Nanobody substitutions against arsenate reductase

The binder covers a mixed surface on arsenate reductase (glutaredoxin) from Pseudomonadota: lysines and arginines on helices and loops, beside a proline, a small nonpolar patch and a polar helix. Nothing here is assayed; all structures and effects on binding are a model's predictions.

Target: MITYTLYHNPRCSKSRQTLSLLEQHGITPNIVLYLKTPPSPAILASCLTALGLSPRALLRTQEEAYTTLNLASEQCTDAQLLQAMSDNPALIERPIVMKQTADSCQAILGRPPENVLQLLSQ

Starting nanobody: QVQLVEYGGGSVQAGGYLRLSCVASGSISFIDTAGWYRQAPGKERELVASITYLGITNYADSVKGRFTISRDNAKNTVYLQMNSLKPEDTAVYYCAADIYDDDDVEYWGQGTQVTVSS

The two are predicted to dock like this:
Amino acid sequence: MITYTLYHNPRCSKSRQTLSLLEQHGITPNIVLYLKTPPSPAILASCLTALGLSPRALLRTQEEAYTTLNLASEQCTDAQLLQAMSDNPALIERPIVMKQTADSCQAILGRPPENVLQLLSQ
Amino acid sequence: QVQLVEYGGGSVQAGGYLRLSCVASGSISFIDTAGWYRQAPGKERELVASITYLGITNYADSVKGRFTISRDNAKNTVYLQMNSLKPEDTAVYYCAADIYDDDDVEYWGQGTQVTVSS
């Protein structure tokens, strides 16, 4: 069984276009409105593992919270960055698409949305 | 409004290299996500490589290991280094990008021809 999860911001065109591409390919993903239901640090860590990215790669550095919380500091640990994203979900880069199979978990950022097509080639 | 202009196209023999650049002008905001696309005659346009503002890259399988996308944010410029070129890389190459906080608008260049002869 293959399931797709989309961490979605409906106000983001890249997020909407990514959803549209998934639907065009017959996929109805589980939608997580992450700004309203922020993922926990543990969920974020799982996403980053599947993406193959460090926490800093997922941070939107132009957001007010990035500056206010001094997240540019090299003293911030990965755990602190994950907690900051969970507490301030606007910091999270989007959209994230997770593909789960019986044997694996893969992910990609839909930026640009066409990147999601890499998940659809089995 | 942002304008994108591609440079660096041309003709090379198989095994050669080219470096494309995409220069953005006309905006005080910065390029957020950028990509290089290509379209060969009679084929659909395909995404070749992409890069986020923070430098996260993705590549089409057909170019992975041969092409490298990079960016210089101070110059509003995105690059595509194309090594080990093959005749099947022959296409018009387009740069496309969006601007931070103007997520609903995607800008495209006019394209630059790349021709790889055997």

Numbering runs sequentially along each chain, without an antibody scheme. Substitutions are always in the binder, and each candidate is compared with the parent, the best design so far.

Candidate 1. D to Y at position 103, in CDR3. The aspartate forms a salt bridge with target R111, and its backbone hydrogen-bonds to S13. The substitution renders the binder far less sticky in the prediction. No reliable complex emerges; a bulky, neutral ring probably suits this basic site poorly.

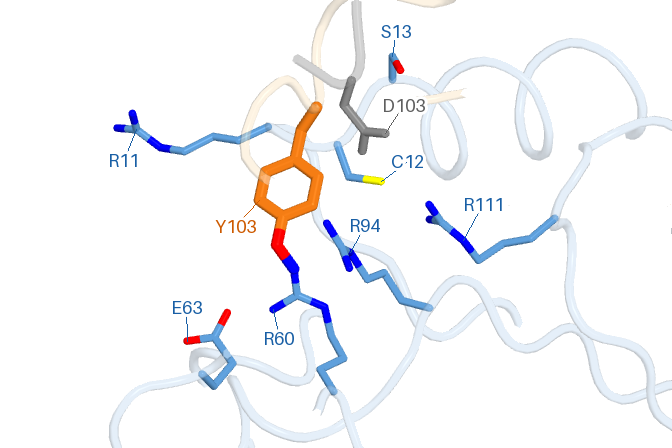
D103Y near target S13, R94 and R111, with the old side chain gray, the new one orange and target residues blue. Throughout, dashed lines are the polar contacts of just the one model drawn; a bond that most other predictions lack is treated as absent in the text.

Candidate 2. Y to D at position 59 (CDR2) and D to G at 103. The backbone of Y59 hydrogen-bonds to target Q118, while D103 engages S13 and R111. Modelled association seems to deteriorate sharply. The placement is uncertain. Losing the charge at 103 may again matter, but either substitution could be responsible.

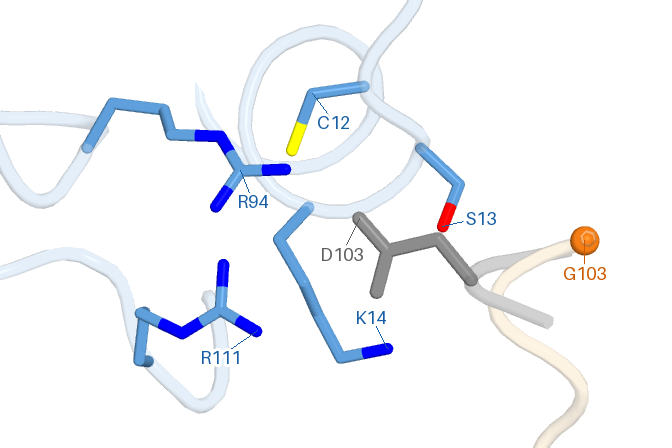
D103G laid onto the parent's pose, near target S13, R94 and R111.

Candidate 3. S to G at position 50, in CDR2. The serine rests on target P112 and hydrogen-bonds to N115. This is likely an improvement in predicted binding. Glycine only grazes P112 and gives up the hydrogen bond, so contacts do not explain the gain; perhaps the proline needs room. G50 is carried forward.

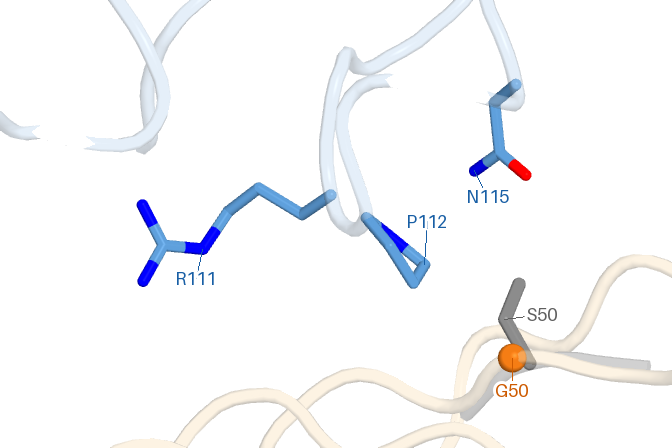
S50G beside target R111, P112 and N115.

Candidate 4. D to F at position 104, in CDR3. The aspartate forms a salt bridge with target R16. The computed consequence for complex formation is a large loss. No dependable pose is found. Phenylalanine cannot balance the arginine's charge, which suggests that this site wants an acid.

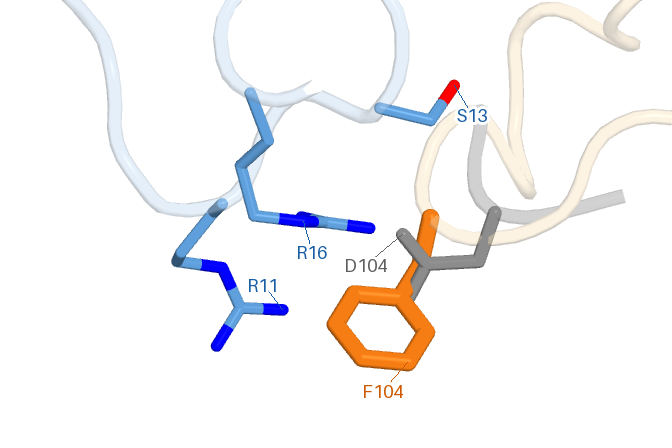
D104F near target R11, S13 and R16.

Candidate 5. D to L at position 98 and Y to S at 100, both in CDR3. D98 pairs with target K14 and R111; Y100 hydrogen-bonds to R60 and lies against R60 and Q62. The binder is predicted to become much less sticky. Its position is unresolved. Leucine between positive charges is a plausible cause, though its effect is not isolated.

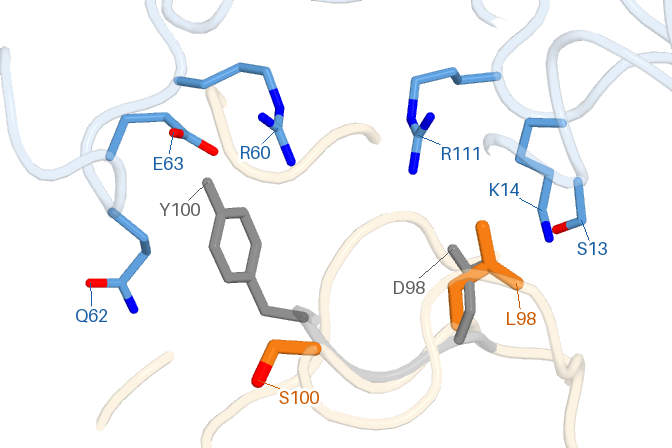
D98L and Y100S laid onto the parent's pose, near target K14, R60, Q62 and R111.

Candidate 6. I to L at position 56, in CDR2. The isoleucine sits against target L53 and A57. Predicted association seems to hold. Leucine keeps L53 but leaves A57, while binder Y100 and D103 gain hydrogen bonds to the backbones of target E63 and S13. These shifts may offset each other, and the parent stays.

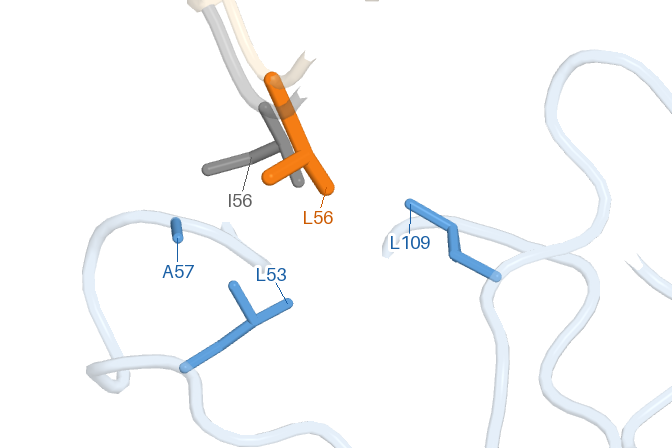
I56L beside target L53, A57 and L109.

Candidate 7. A to V at position 34 (CDR1) and Y to K at 100. A34 just brushes target P112, and Y100 contacts R60 and Q62. The pair is likely a wash for modelled binding. Valine remains marginal, and lysine touches only Q62, suggesting that the R60 hydrogen bond is dispensable. Neither is kept.

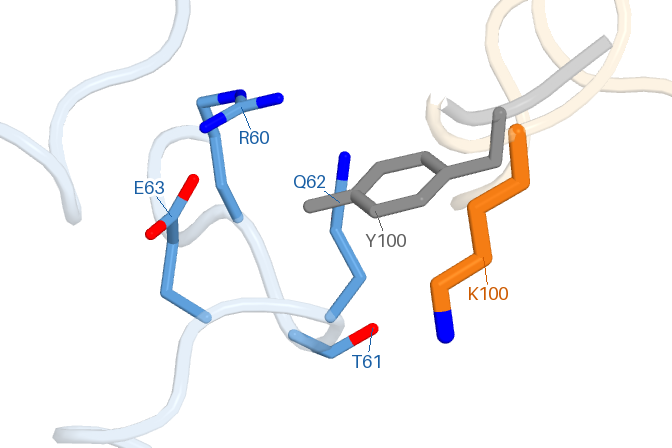
Y100K near target R60, Q62 and E63.

Candidate 8. T to E at position 52, in CDR2. The threonine makes only glancing contact with target R111. The predicted result for complex formation is a heavy loss. The model cannot settle on a pose. Although an arginine is close, glutamate may be too long here, or be repelled by target E93.

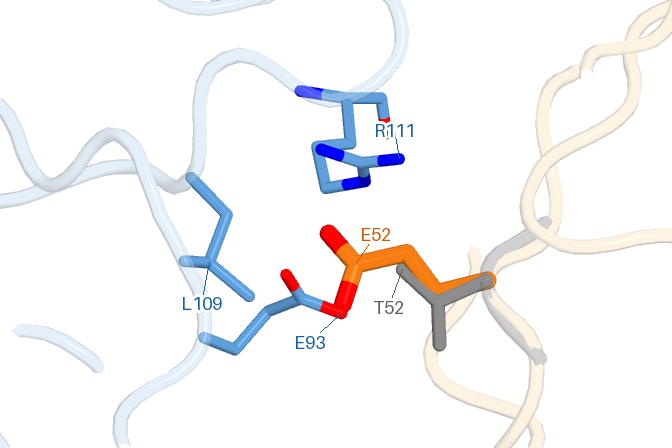
T52E laid onto the parent's pose, near target E93, L109 and R111.

Candidate 9. D to L at position 32 (CDR1) and N to T at 58 (CDR2). D32 forms a salt bridge with target R111 but lies near the like-charged E93; N58 rests on N115. Computed stickiness falls steeply. No trustworthy complex results. The salt bridge may be worth more than relief from E93, though T58 could contribute.

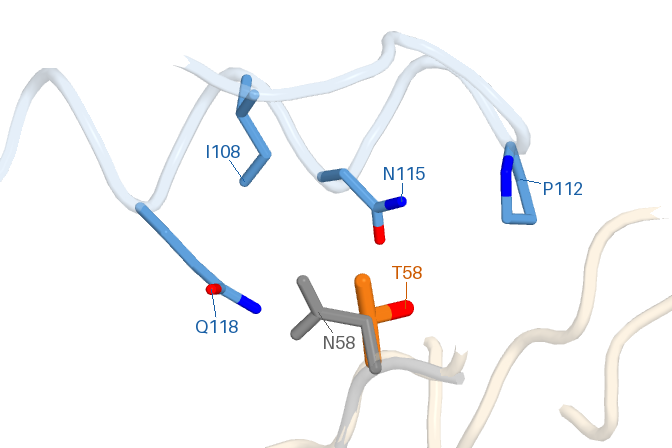
N58T laid onto the parent's pose, near target I108, N115 and Q118.

Candidate 10. I to V at position 56 and Y to V at 100. I56 covers target L53 and A57, and Y100 meets R60 and Q62. Association seems to improve in the model. V56 keeps both nonpolar partners, V100 has no lasting contact, and binder F30 leaves target Q62. Contacts do not account for the gain, or show which valine supplies it. Both enter the parent.

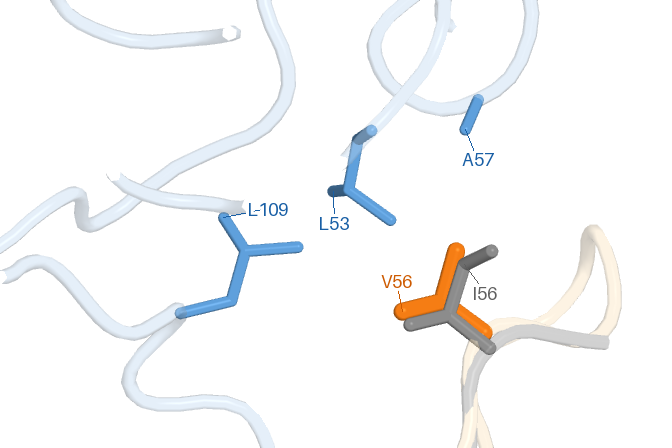
I56V beside target L53, A57 and L109.

Candidate 11. D to L at position 32 and D to E at 98. Both aspartates pair with target R111, and D98 also with K14. This is likely a major setback for predicted binding. The pose is unreliable. L32 removes a charge while E98 extends one farther out, and either could upset the pairing.

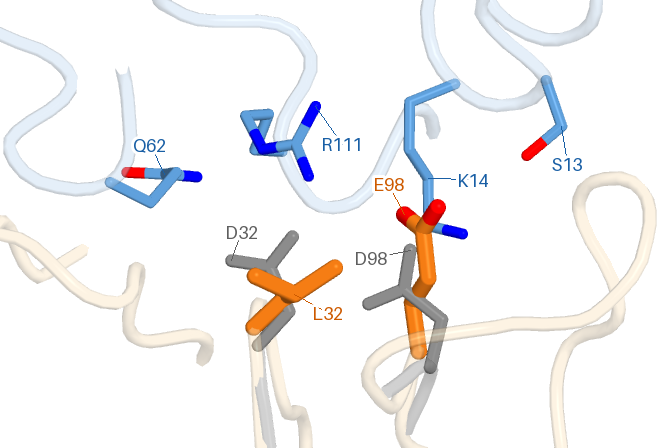
D32L and D98E laid onto the parent's pose, near target K14 and R111.

Candidate 12. G to L at position 50. The glycine lightly touches target P112. For complex formation, the model projects a large loss. It finds no convincing arrangement. With glycine ahead of serine and leucine far behind, space against the proline appears to be tight.

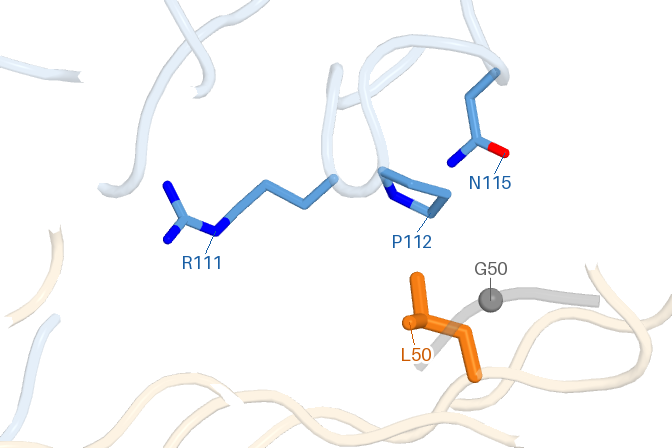
G50L beside target R111, P112 and N115.

Candidate 13. Y to F at position 53 (CDR2) and D to S at 103. Y53 skims target T61. In this parent, D103 bridges to R94 and its backbone bonds to S13. The pair makes the binder less sticky, as predicted by the model. F53 still skims T61; S103 touches C12 and hydrogen-bonds to S13 and R94, and binder E106 gains a salt bridge with K14. These additions may not replace the charge at 103, although F53 could share the cost.

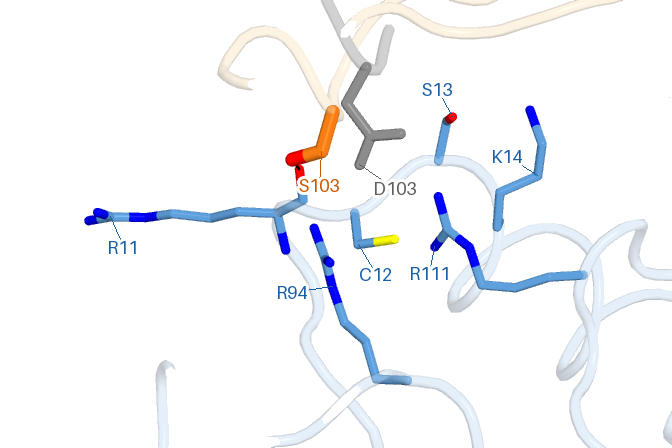
D103S near target C12, S13 and R94.

Candidate 14. T to V at position 33 (CDR1) and L to V at 54 (CDR2). T33 hydrogen-bonds to target R111 and lies on R111 and P112; L54 touches A57. Computed association seems to improve. V33 trades the hydrogen bond for packing that extends to K14, V54 keeps A57, and binder D103 adds a bond to the S13 backbone. Valine may suit the proline and the hydrocarbon stems of the basic residues, but the credit cannot be divided. Both are carried forward.

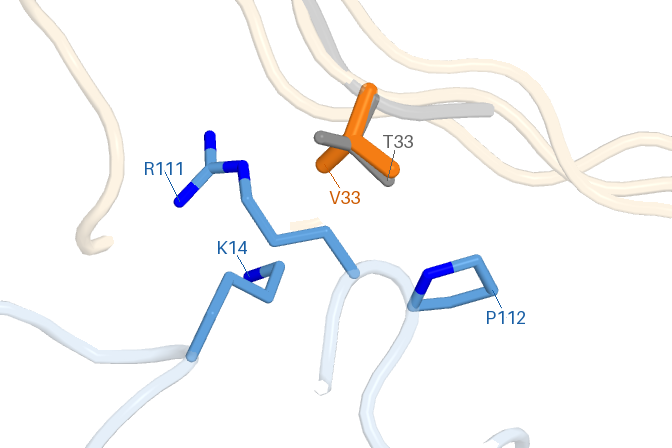
T33V against target K14, R111 and P112.

Candidate 15. D to G at position 32 and Y to N at 59. D32 pairs with target R111, and the Y59 backbone bonds to Q118. Predicted binding likely suffers a severe setback. N59 preserves the backbone bond and binder N58 reaches I108, but G32 makes no stable contact. The D104 bridge to target R16 and the added D103 bond to S13 also disappear, suggesting a disturbance that spreads to CDR3.

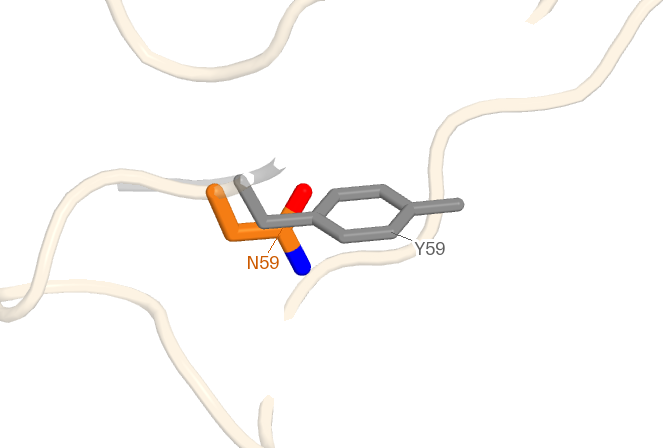
Y59N, with no target residue close enough to be drawn.

Candidate 16. D to N at position 32 and Y to R at 53. D32 bridges to target R111, while Y53 brushes T61 and Q62. The expected effect on complex formation is a large loss. No placement is credible. Removing an acid and adding a base both plausibly work against this arginine-rich surface.

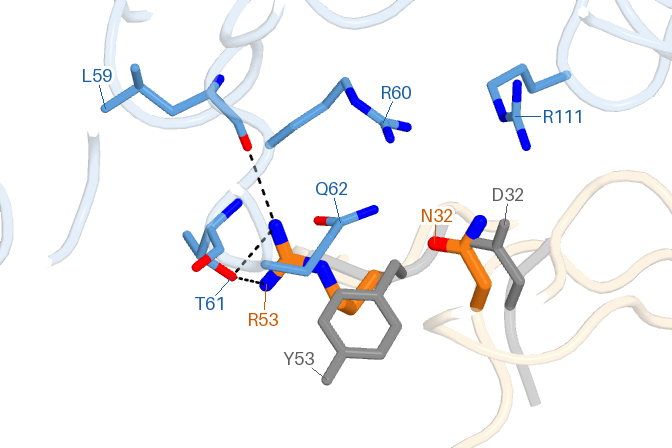
Y53R and D32N near target R60, T61, Q62 and R111.

Candidate 17. V to I at position 33 and V to T at 54. V33 lies on target K14, R111 and P112, and V54 on A57. Modelled stickiness drops sharply. I33 keeps the same partners, T54 hydrogen-bonds to the A57 backbone, and binder N58 reaches I108, while V56 loses A57. Extra bulk at 33 or polarity at 54 may spoil the fit, but these modest shifts hardly explain so large a drop.

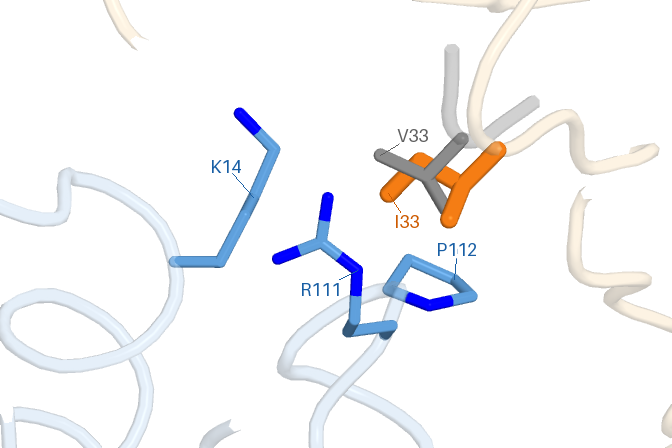
V33I against target K14, R111 and P112.

Candidate 18. V to S at position 56 and D to E at 98. V56 covers target L53 and A57, and D98 pairs with K14. Predicted association seems to deteriorate greatly. The pose is undetermined. Serine may leave the nonpolar patch poorly covered, or glutamate may overreach the lysine.

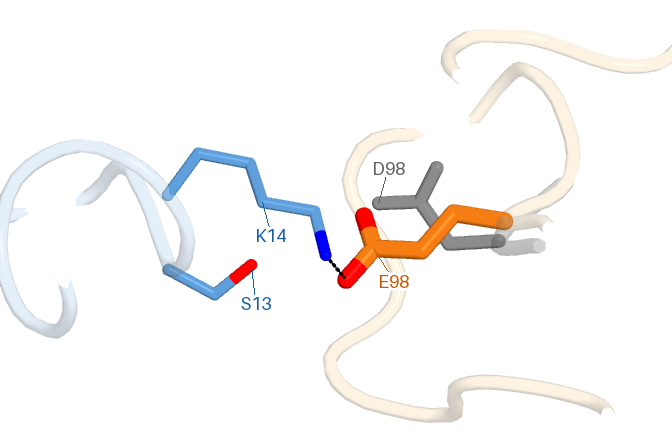
D98E near target S13 and K14.

The best design is candidate 14, which carries T33V, S50G, L54V, I56V and Y100V. It is predicted to bind far better than the start, with a confidently modelled interface.

Final nanobody: QVQLVEYGGGSVQAGGYLRLSCVASGSISFIDVAGWYRQAPGKERELVAGITYVGVTNYADSVKGRFTISRDNAKNTVYLQMNSLKPEDTAVYYCAADIVDDDDVEYWGQGTQVTVSS

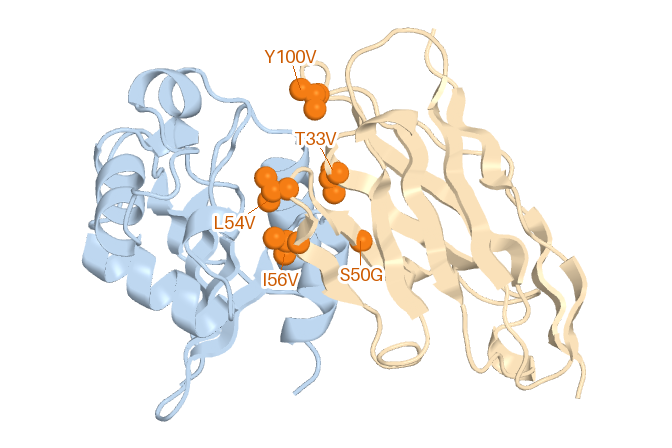
The final complex, with the target pale blue, the binder pale orange and side chains that differ from the start as orange spheres.

The predictions favor aspartates facing the target's basic surface: binder D32 at R111, D98 at K14, D104 at R16, and D103 bonded to S13 near R94. Every candidate replacing one fares worse, even with glutamate, although only 103 and 104 are tested alone.

They also favor compact side chains at the nonpolar contacts: glycine at 50 beside target P112, valine at 33 on K14, R111 and P112, and valines at 54 and 56 over A57 and L53, with the valines supported only in pairs. Position 100 needs no steady contact. Binder Y37, L47, N58 and the Y59 backbone hold the target stretch from P112 to Q118, though Y37 and L47 go untested. The predictions argue against bulk at 50, glutamate at 52, loss of the aspartates and, less certainly, polar side chains at 54 and 56.